The target is a GIY-YIG domain-containing protein from Alphaproteobacteria, and the binder is a 124-residue nanobody. All structures and verdicts on binding here come from computation, with no experimental measurement behind them.

Target sequence: MSGQTAFWFKLVVPEGIDLSRPGIYQWTIEGVGTYIGQSRNLRSRLREYDNNVRKLAAGLPYRKSKPYAFRAVHRELHAAKSSGAEITVTILENCGLKELNARERFWIAARATLNGPHTAR

Starting nanobody: QVQLVESGGSLVQPGGSLRLSCAASGRTFIIIAIGWFRQAPGKEREFVAAIDPAINYTNYADSAKGRFTLSRDNTKNTVYLQMNSLKPDDTAVYYCAAERLLTVSSRLRNYDYWGQGTQVTVSS

Modelled complex:
């Protein structure tokens, strides 16, 4: 965390995690629930979440070509942030690119309360 | 549901050591975080330390840092709180608690399940 612009959310990086690698992460939204996601590059994904929720808060488009294409999780995070909820992302593990889908399914089955097809609920 | 049983509370002298155990039943540690809280007579229950045992991520209160260490044995669904350099101010009933949101939080309100407590007394 030190040496970079602060994210609007709390970031938990367990010992041994490399943010430049693929992995599985968990959003935890106080009073709401948990969402599990995966990324081929964790650092890039964290920046995407940071940027997309800031865009939502500012009334800015997702992208010029897709101005309304924010994902359900972006909208859920924005709503929770606006309400003052505590919001944390925790990196659960690094894993290989070929294992991402299987590891995500494992953690979704174990911990998720907000996951669904492209929606937070 | 999760049931939690603390053990290991005892009377010890100042400077002594003690290890508390929190055994969880029903579910593996993949789905819960475990916190330790304590309550001295006449005081509010306060945070000591917490762990997400599945990823071995820990959070310690300032009063515990350097003296107390969390560890886990996921095959036994048990978390341990090793307490060293004990002081009279550490005298309290120690509770373990389980948090479903997995924030490894210092906040009591985040913990859904609580044990019955184990008494630790530090006295000469």
């Amino acid at each position: 965390m030190s040496g970079q612009t602060a994210f609007w959310f709390k970031l938990v990086v367990p010992e041994g995690i490399d943010l430049s690698r693929p992995g599985i992460y968990q959003w935890t939204i106080e009073g709401v629930g948990t969402y599990i996601g995966q990324s081929r590059n964790l650092r890039s994904r964290l920046r995407e979440y940071d940027n997309n929720v800031r865009k939502l808060a500012a009334g800015l488009p997702y992208r010029k070509s897709k101005p309304y294409a924010f994902r359900a999780v972006h909208r859920e995070l924005h709503a929770a942030k606006s309400s003052g909820a505590e919001i944390t992302v925790t990196i659960l593990e690094n894993c290989g690119l070929k294992e991402l889908n299987a590891r995500e399914r494992f953690w979704i089955a174990a911990r998720a309360t907000l996951n669904g097809p492209h929606t937070a609920r | 549901q999760v049931q939690l049983v603390e053990s290991g509370g005892s009377l010890v002298q100042p400077g002594g050591s003690l290890r508390l155990s929190c055994a969880a039943s029903g579910r593996t540690f993949i789905i819960i975080a475990i916190g330790w809280f304590r309550q001295a007579p006449g005081k509010e229950r306060e945070f000591v330390a917490a762990i997400d045992p599945a990823i071995n991520y820990t959070n310690y209160a300032d009063s515990a840092k350097g003296r107390f260490t969390l560890s886990r044995d996921n095959t036994k669904n048990t978390v341990y709180l090793q307490m060293n350099s004990l002081k009279p101010d550490d005298t309290a009933v120690y509770y373990c608690a389980a948090e479903r949101l997995l924030t490894v939080s210092s906040r009591l309100r985040n913990y859904d399940y609580w044990g019955q407590g184990t008494q630790v007394t530090v006295s000469s």

Numbering is sequential along each chain, not by an antibody scheme. Every mutation is in the nanobody and is judged against the working design, the best one so far.

At the start, Ile30 and Ile31 of CDR1 rest on the target's helical residues Phe106, Trp107 and Ala110. In CDR2, Asp52 pairs with target Arg111, while Ile55 and Tyr57 cover nonpolar surface. CDR3 crosses the target's strand at Gln26 and Thr28 and brings Arg107 and Arg109 to an acidic patch formed by target Glu30 and Glu86.

## Round 1: Arg107Tyr

Arg107 in CDR3 forms salt bridges with target Glu30 and Glu86. With tyrosine there, the design ranks worse and is set aside. The variant cannot be placed reliably on the target, probably because a neutral ring offers no countercharge to the acidic patch.

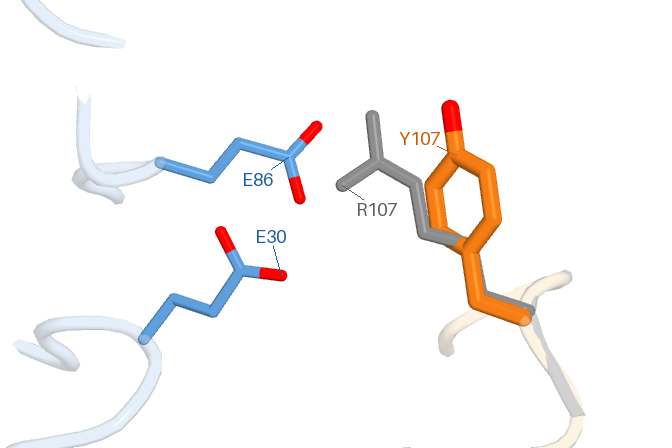
Arg107Tyr overlaid on the earlier pose near target Glu30 and Glu86, with the old side chain gray, the new one orange and target residues blue. The close-ups each come from a single predicted structure, whose polar contacts are dashed; the discussion ignores those that don't recur across predictions.

## Round 2: Leu101Asn

Leu101 in CDR3 lies against target Thr28 and hydrogen-bonds to it through the backbone. Predicted affinity is lower with asparagine, so leucine stays. The binding pose becomes uncertain, which may mean that this spot prefers a nonpolar side chain to an amide.

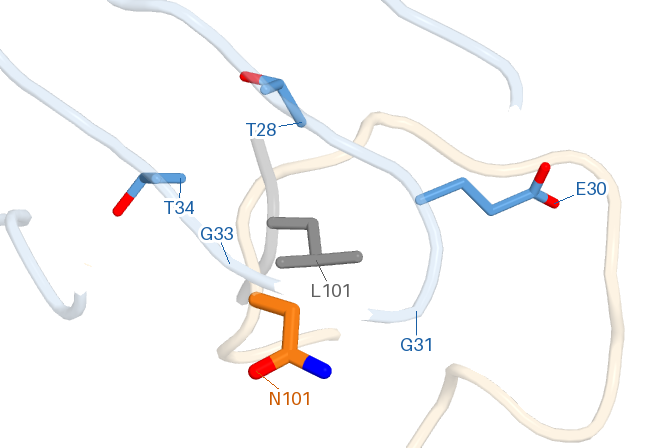
Leu101Asn with target Thr28, Glu30, Gly31, Gly33 and Thr34.

## Round 3: Leu102Pro

The next CDR3 residue, Leu102, leans on target Gln26 and Arg111. The proline variant ranks better and becomes the working design.

Pro102 remains against Arg111, and its backbone hydrogen-bonds to Gln26 and Thr28. Binder Thr103 now reaches target Thr88 and binder Arg107 settles against Glu86, while Leu101 gives up its hold on Thr28. Proline restricts backbone rotation and may set the loop in a shape that suits this strand.

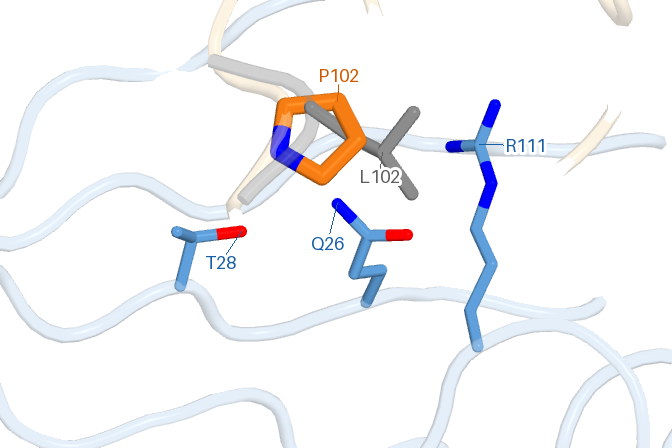
Leu102Pro with target Gln26, Thr28 and Arg111.

## Round 4: Asn110Tyr

Asn110 in CDR3 hydrogen-bonds to target Glu86. Swapping in tyrosine leaves the ranking about level, and the mutation is not kept. The ring lies against target Glu30, while the Pro102 bond to target Thr28 and the Thr103 contact with target Thr88 disappear. New packing may roughly offset these losses.

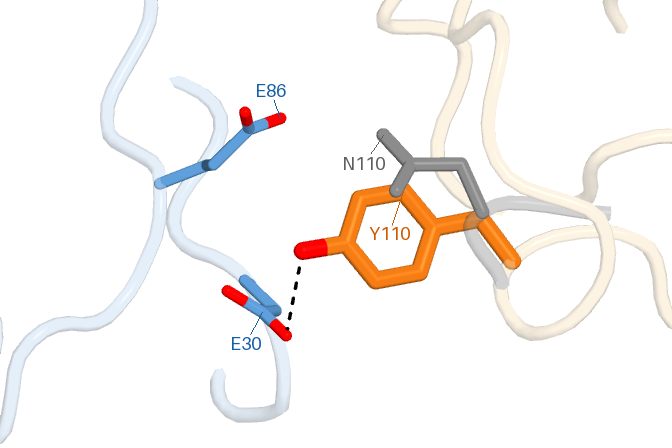
Asn110Tyr with target Glu30 and Glu86.

## Round 5: Arg109Tyr

Arg109 in CDR3 makes a salt bridge with target Glu30. The predicted effect of tyrosine is negative, so arginine remains. Tyr109 finds no lasting partner, and Pro102 loses its bond to target Thr28. As in round 1, removing positive charge beside the acidic patch is the likely cost.

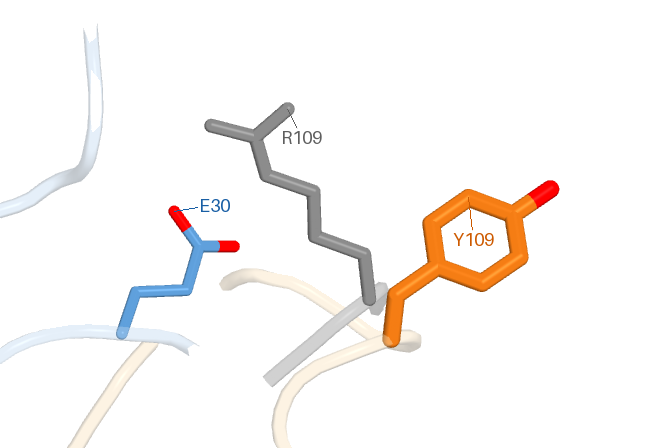
Arg109Tyr with target Glu30.

## Round 6: Arg107Leu

In the working design, Arg107 lies along target Glu86 and forms a salt bridge with it. The leucine variant ranks far lower and is dropped. No dependable pose emerges, and a hydrocarbon side chain appears a poor match for the target's carboxylates.

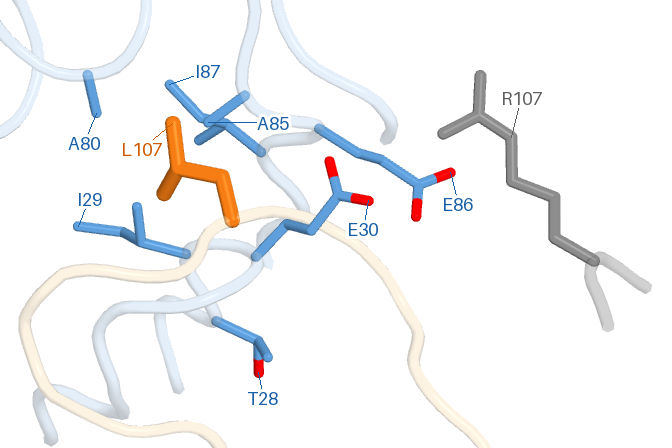
Arg107Leu overlaid on the earlier pose, among target residues including Glu30 and Glu86.

## Round 7: Arg107Asn

The same arginine, paired with target Glu86, is changed to a short polar residue. This design ranks worse, and Arg107 stays. Asn107 makes no persistent contact with the target, suggesting that polarity cannot substitute for reach and positive charge.

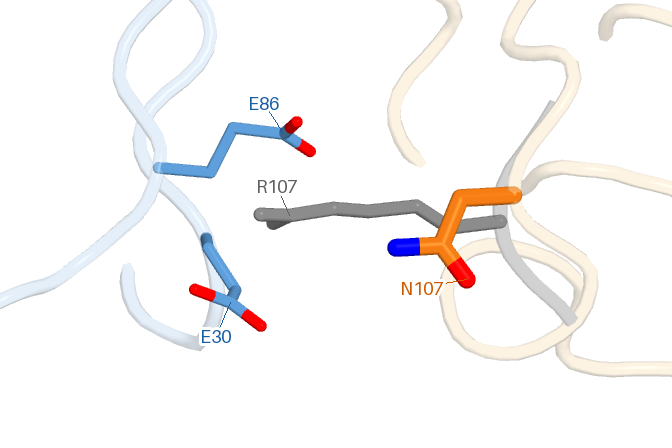
Arg107Asn with target Glu30 and Glu86.

## Round 8: Ile55Asn

Ile55 in CDR2 nestles among target Pro14, Leu92 and Trp107. Asparagine is predicted to destabilize the complex greatly and is not adopted. The model yields no trustworthy placement. An amide on this nonpolar patch would probably shed water without gaining hydrogen bonds in return.

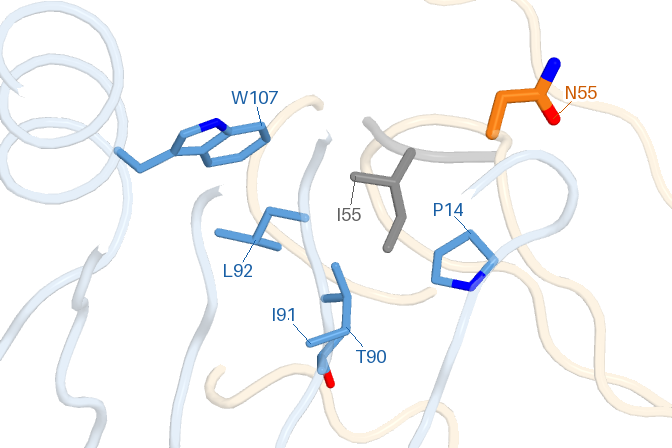
Ile55Asn overlaid on the earlier pose, with target residues including Pro14, Leu92 and Trp107.

## Round 9: Ser105Arg

Ser105 in CDR3 only grazes target Glu86. With arginine, predicted affinity is much lower, so serine is retained. The pose is too uncertain for contacts to explain this, though a long side chain may be hard to accommodate here.

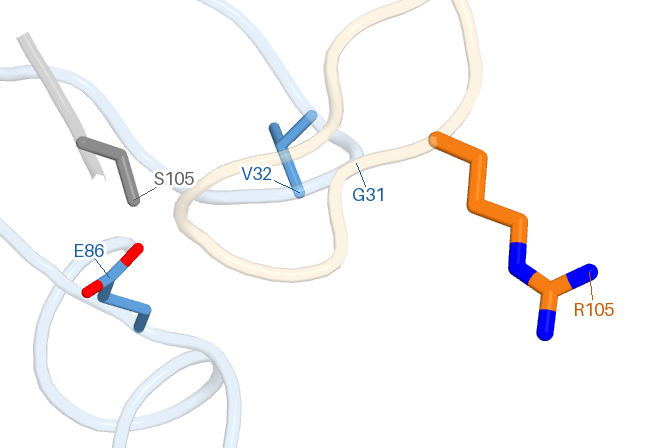
Ser105Arg overlaid on the earlier pose, with target Gly31, Val32 and Glu86.

## Round 10: Ile55Leu

Ile55, in contact with target Pro14, Leu92 and Trp107, is replaced by its isomer. The design ranks lower, and isoleucine stays. Leu55 still meets Leu92 and Trp107 but misses Pro14, and binder Ala54 comes away from Trp107. Together with round 8, this suggests that the patch selects for shape as well as hydrophobicity.

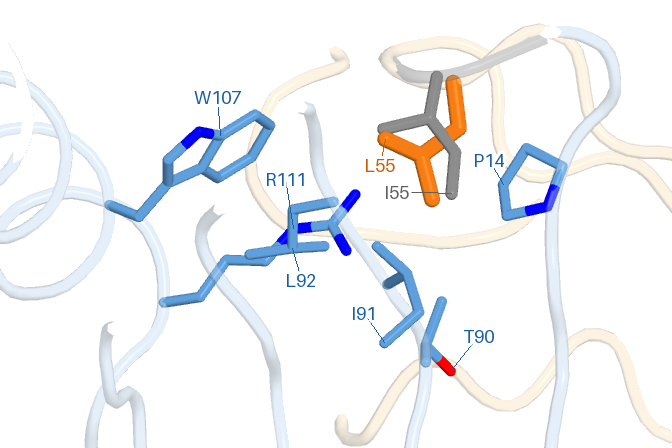
Ile55Leu with target residues including Pro14, Leu92 and Trp107.

## Round 11: Ile31Asn

Ile31 in CDR1 sits against Ala110 on the target's helix. Asparagine ranks higher and joins Pro102 in the working design. Asn31 only brushes target Ala110 and Arg111, and Pro102 loses its bond to target Thr28. These contacts do not account for the gain, although a smaller polar residue may sit more easily beside the helix.

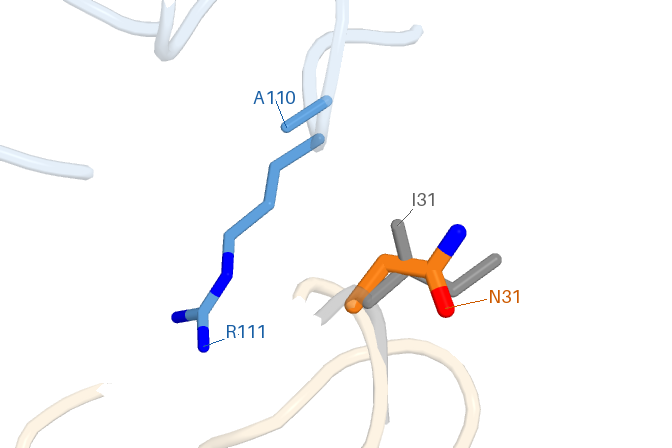
Ile31Asn with target Ala110 and Arg111.

## Round 12: Pro102Leu

Pro102, whose backbone bonds to target Gln26, is returned to the starting leucine. The predicted effect is negative, so proline stays.

Leu102 touches target Arg111 but lacks the Gln26 bond. Binder Tyr57, Leu101 and Thr103 also lose contact with target Val13, Gly33 and Thr88, respectively. Proline has now outranked leucine in two backgrounds, supporting the idea that it organizes the loop.

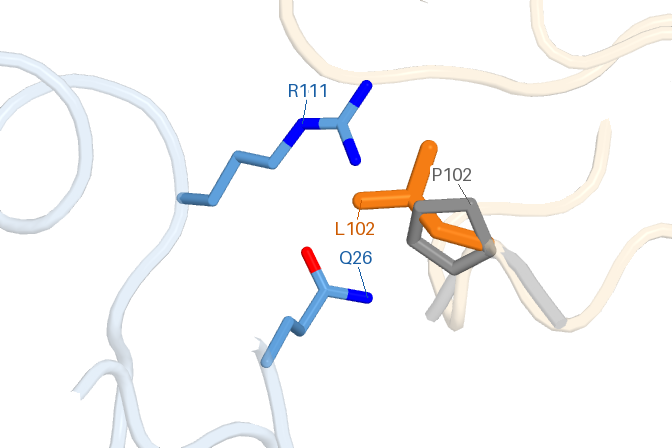
Pro102Leu with target Gln26 and Arg111.

## Round 13: Glu99Asn

Glu99, near the start of CDR3, has no consistent contact with the target. Predicted affinity is higher with asparagine, which is carried forward alongside Asn31 and Pro102.

Asn99 has no target partner either, but binder Leu101 gains contact with target Glu30 while Tyr57 leaves target Val13. The benefit seems indirect. Removing a negative charge may ease the approach to the acidic patch or let the loop settle differently.

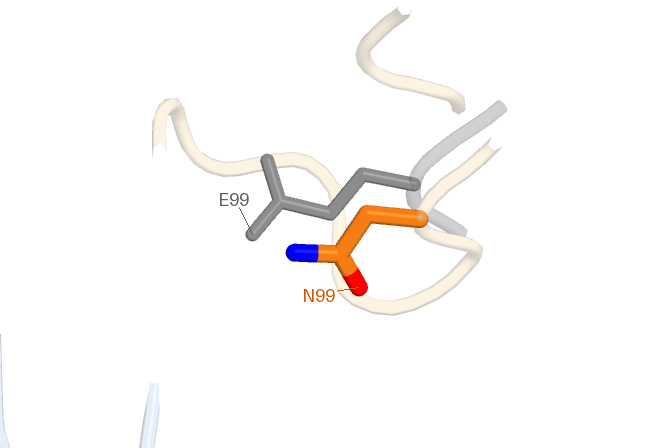
Glu99Asn, with no target residue near enough to be drawn.

## Round 14: Asn31Leu

Asn31 in CDR1 makes only light contact with target Ala110 and Arg111. Leucine ranks worse, leaving asparagine in place. Leu31 rests on Ala110, but neighboring binder Ile30 loses its packing against target Phe106, Trp107 and Ala110. Both hydrophobic residues tried at position 31 trail asparagine, perhaps because their bulk hinders the seating of Ile30.

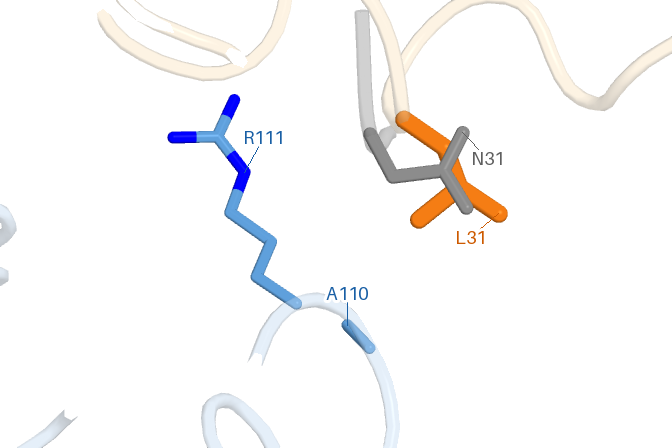
Asn31Leu with target Ala110 and Arg111.

## Round 15: Asp52Ser

Asp52 in CDR2 forms a salt bridge with target Arg111. The serine variant ranks far worse and is discarded. Its position on the target is unresolved. Serine is shorter and neutral, so it probably leaves Arg111 without a countercharge where all three binder loops converge.

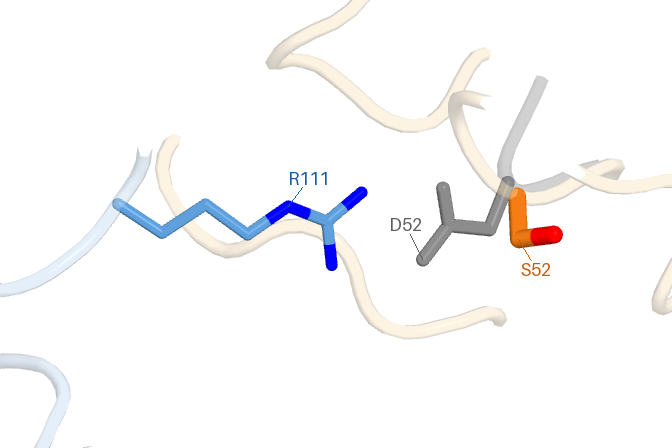
Asp52Ser overlaid on the earlier pose, with target Arg111.

## Round 16: Tyr57Asn

Tyr57 in CDR2 covers target Val12 and Pro14. Asparagine is predicted to destabilize the complex, so tyrosine is kept. Asn57 reaches Pro14 but not Val12, and the smaller side chain likely buries too little of this nonpolar surface.

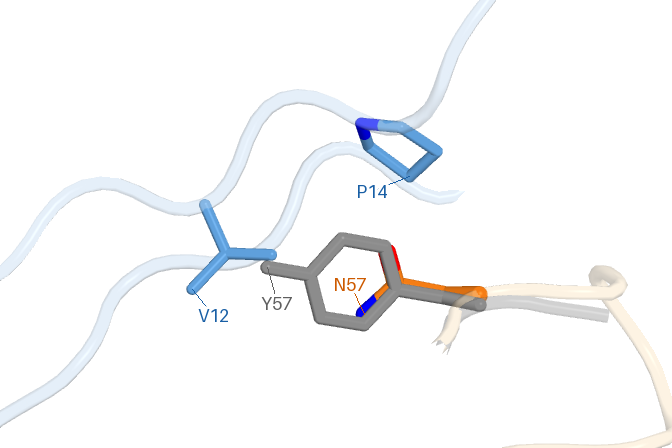
Tyr57Asn with target Val12 and Pro14.

## Round 17: Ser105Arg

Ser105, still at the fringe of target Glu86, is changed to arginine again, now with Asn31 and Asn99 present. The design ranks far lower, and serine stays.

This time Arg105 lies against Glu86, forms a salt bridge with it and hydrogen-bonds to target Thr88, while binder Asn110 gains a bond to target Glu30. However, Arg105 also comes close to the positively charged target Lys10. Repulsion or crowding may outweigh the new bonds, so added contacts alone are a poor guide.

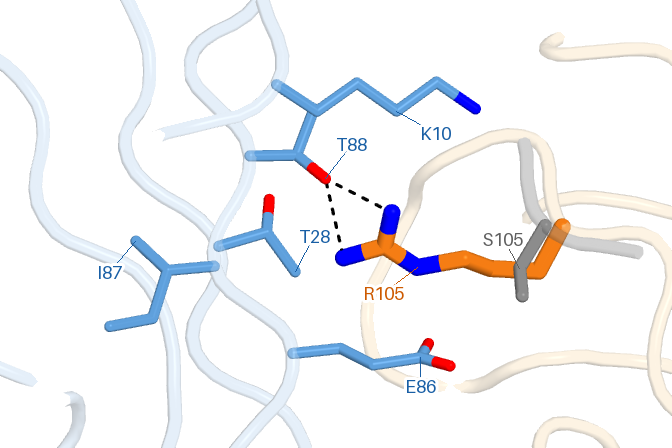
Ser105Arg with target residues including Lys10, Glu86 and Thr88.

## Round 18: Arg107Lys

Arg107 rests on target Glu86 and forms salt bridges with both it and target Glu30. With lysine, the ranking is essentially unchanged, and the working design keeps arginine.

Lys107 shows neither salt bridge and lies near target Lys10, so the contacts do not explain the tie. Since the neutral replacements all ranked lower, positive charge near the patch may matter more than exact pairing. The result also cautions against blaming Lys10 alone for round 17.

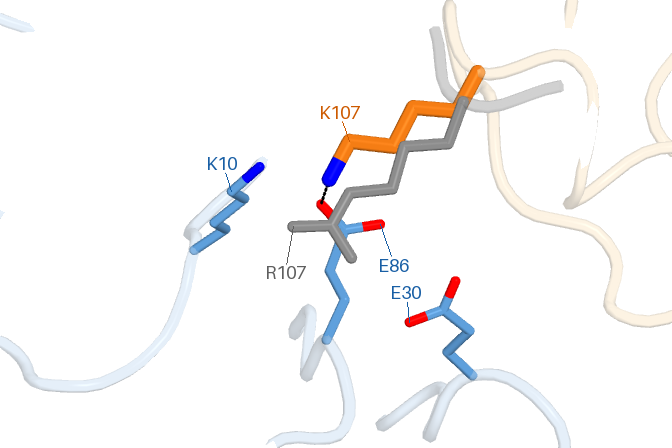
Arg107Lys with target Lys10, Glu30 and Glu86.

## The final design

The best design overall is Ile31Asn/Glu99Asn/Leu102Pro. It ranks far better than the start, and its interface is predicted with confidence.

Final sequence: QVQLVESGGSLVQPGGSLRLSCAASGRTFINIAIGWFRQAPGKEREFVAAIDPAINYTNYADSAKGRFTLSRDNTKNTVYLQMNSLKPDDTAVYYCAANRLPTVSSRLRNYDYWGQGTQVTVSS

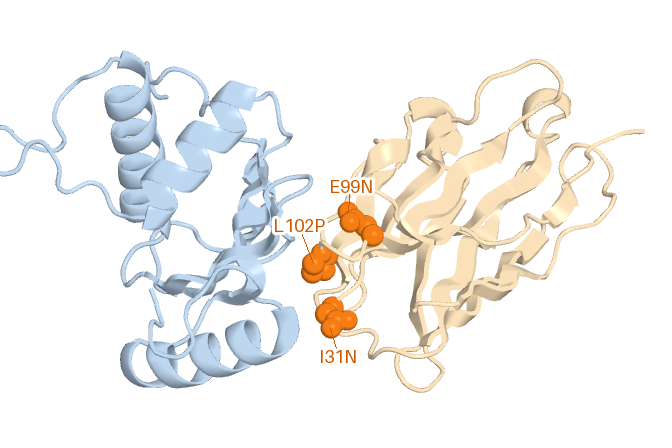
The whole final complex, with the target pale blue, the binder pale orange and the side chains that differ from the start shown as orange spheres.

## What this target wants

On the target's nonpolar surface, the predictions favor well-fitted hydrophobic side chains. Binder Ile55 suits target Leu92 and Trp107 better than leucine does, and Tyr57 spans target Val12 and Pro14. Binder Ile30, never mutated here, covers target Phe106, Trp107 and Ala110 and bonds to Arg111 through its backbone. Beside it, position 31 does better as a small polar residue.

They also favor matched charges: binder Asp52 opposite target Arg111, and positive residues at binder positions 107 and 109 facing target Glu30 and Glu86. Lysine serves about as well as arginine at 107. Elsewhere in CDR3, the preferred residues are neutral asparagine at 99, leucine at 101 and proline at 102, whose backbone meets target Gln26. Position 110 accepts asparagine or tyrosine.

The changes to avoid, by these predictions, are neutralizing binder positions 52, 107 or 109, placing asparagine at 55, 57 or 101, using a bulky aliphatic residue at 31, and introducing arginine at 105.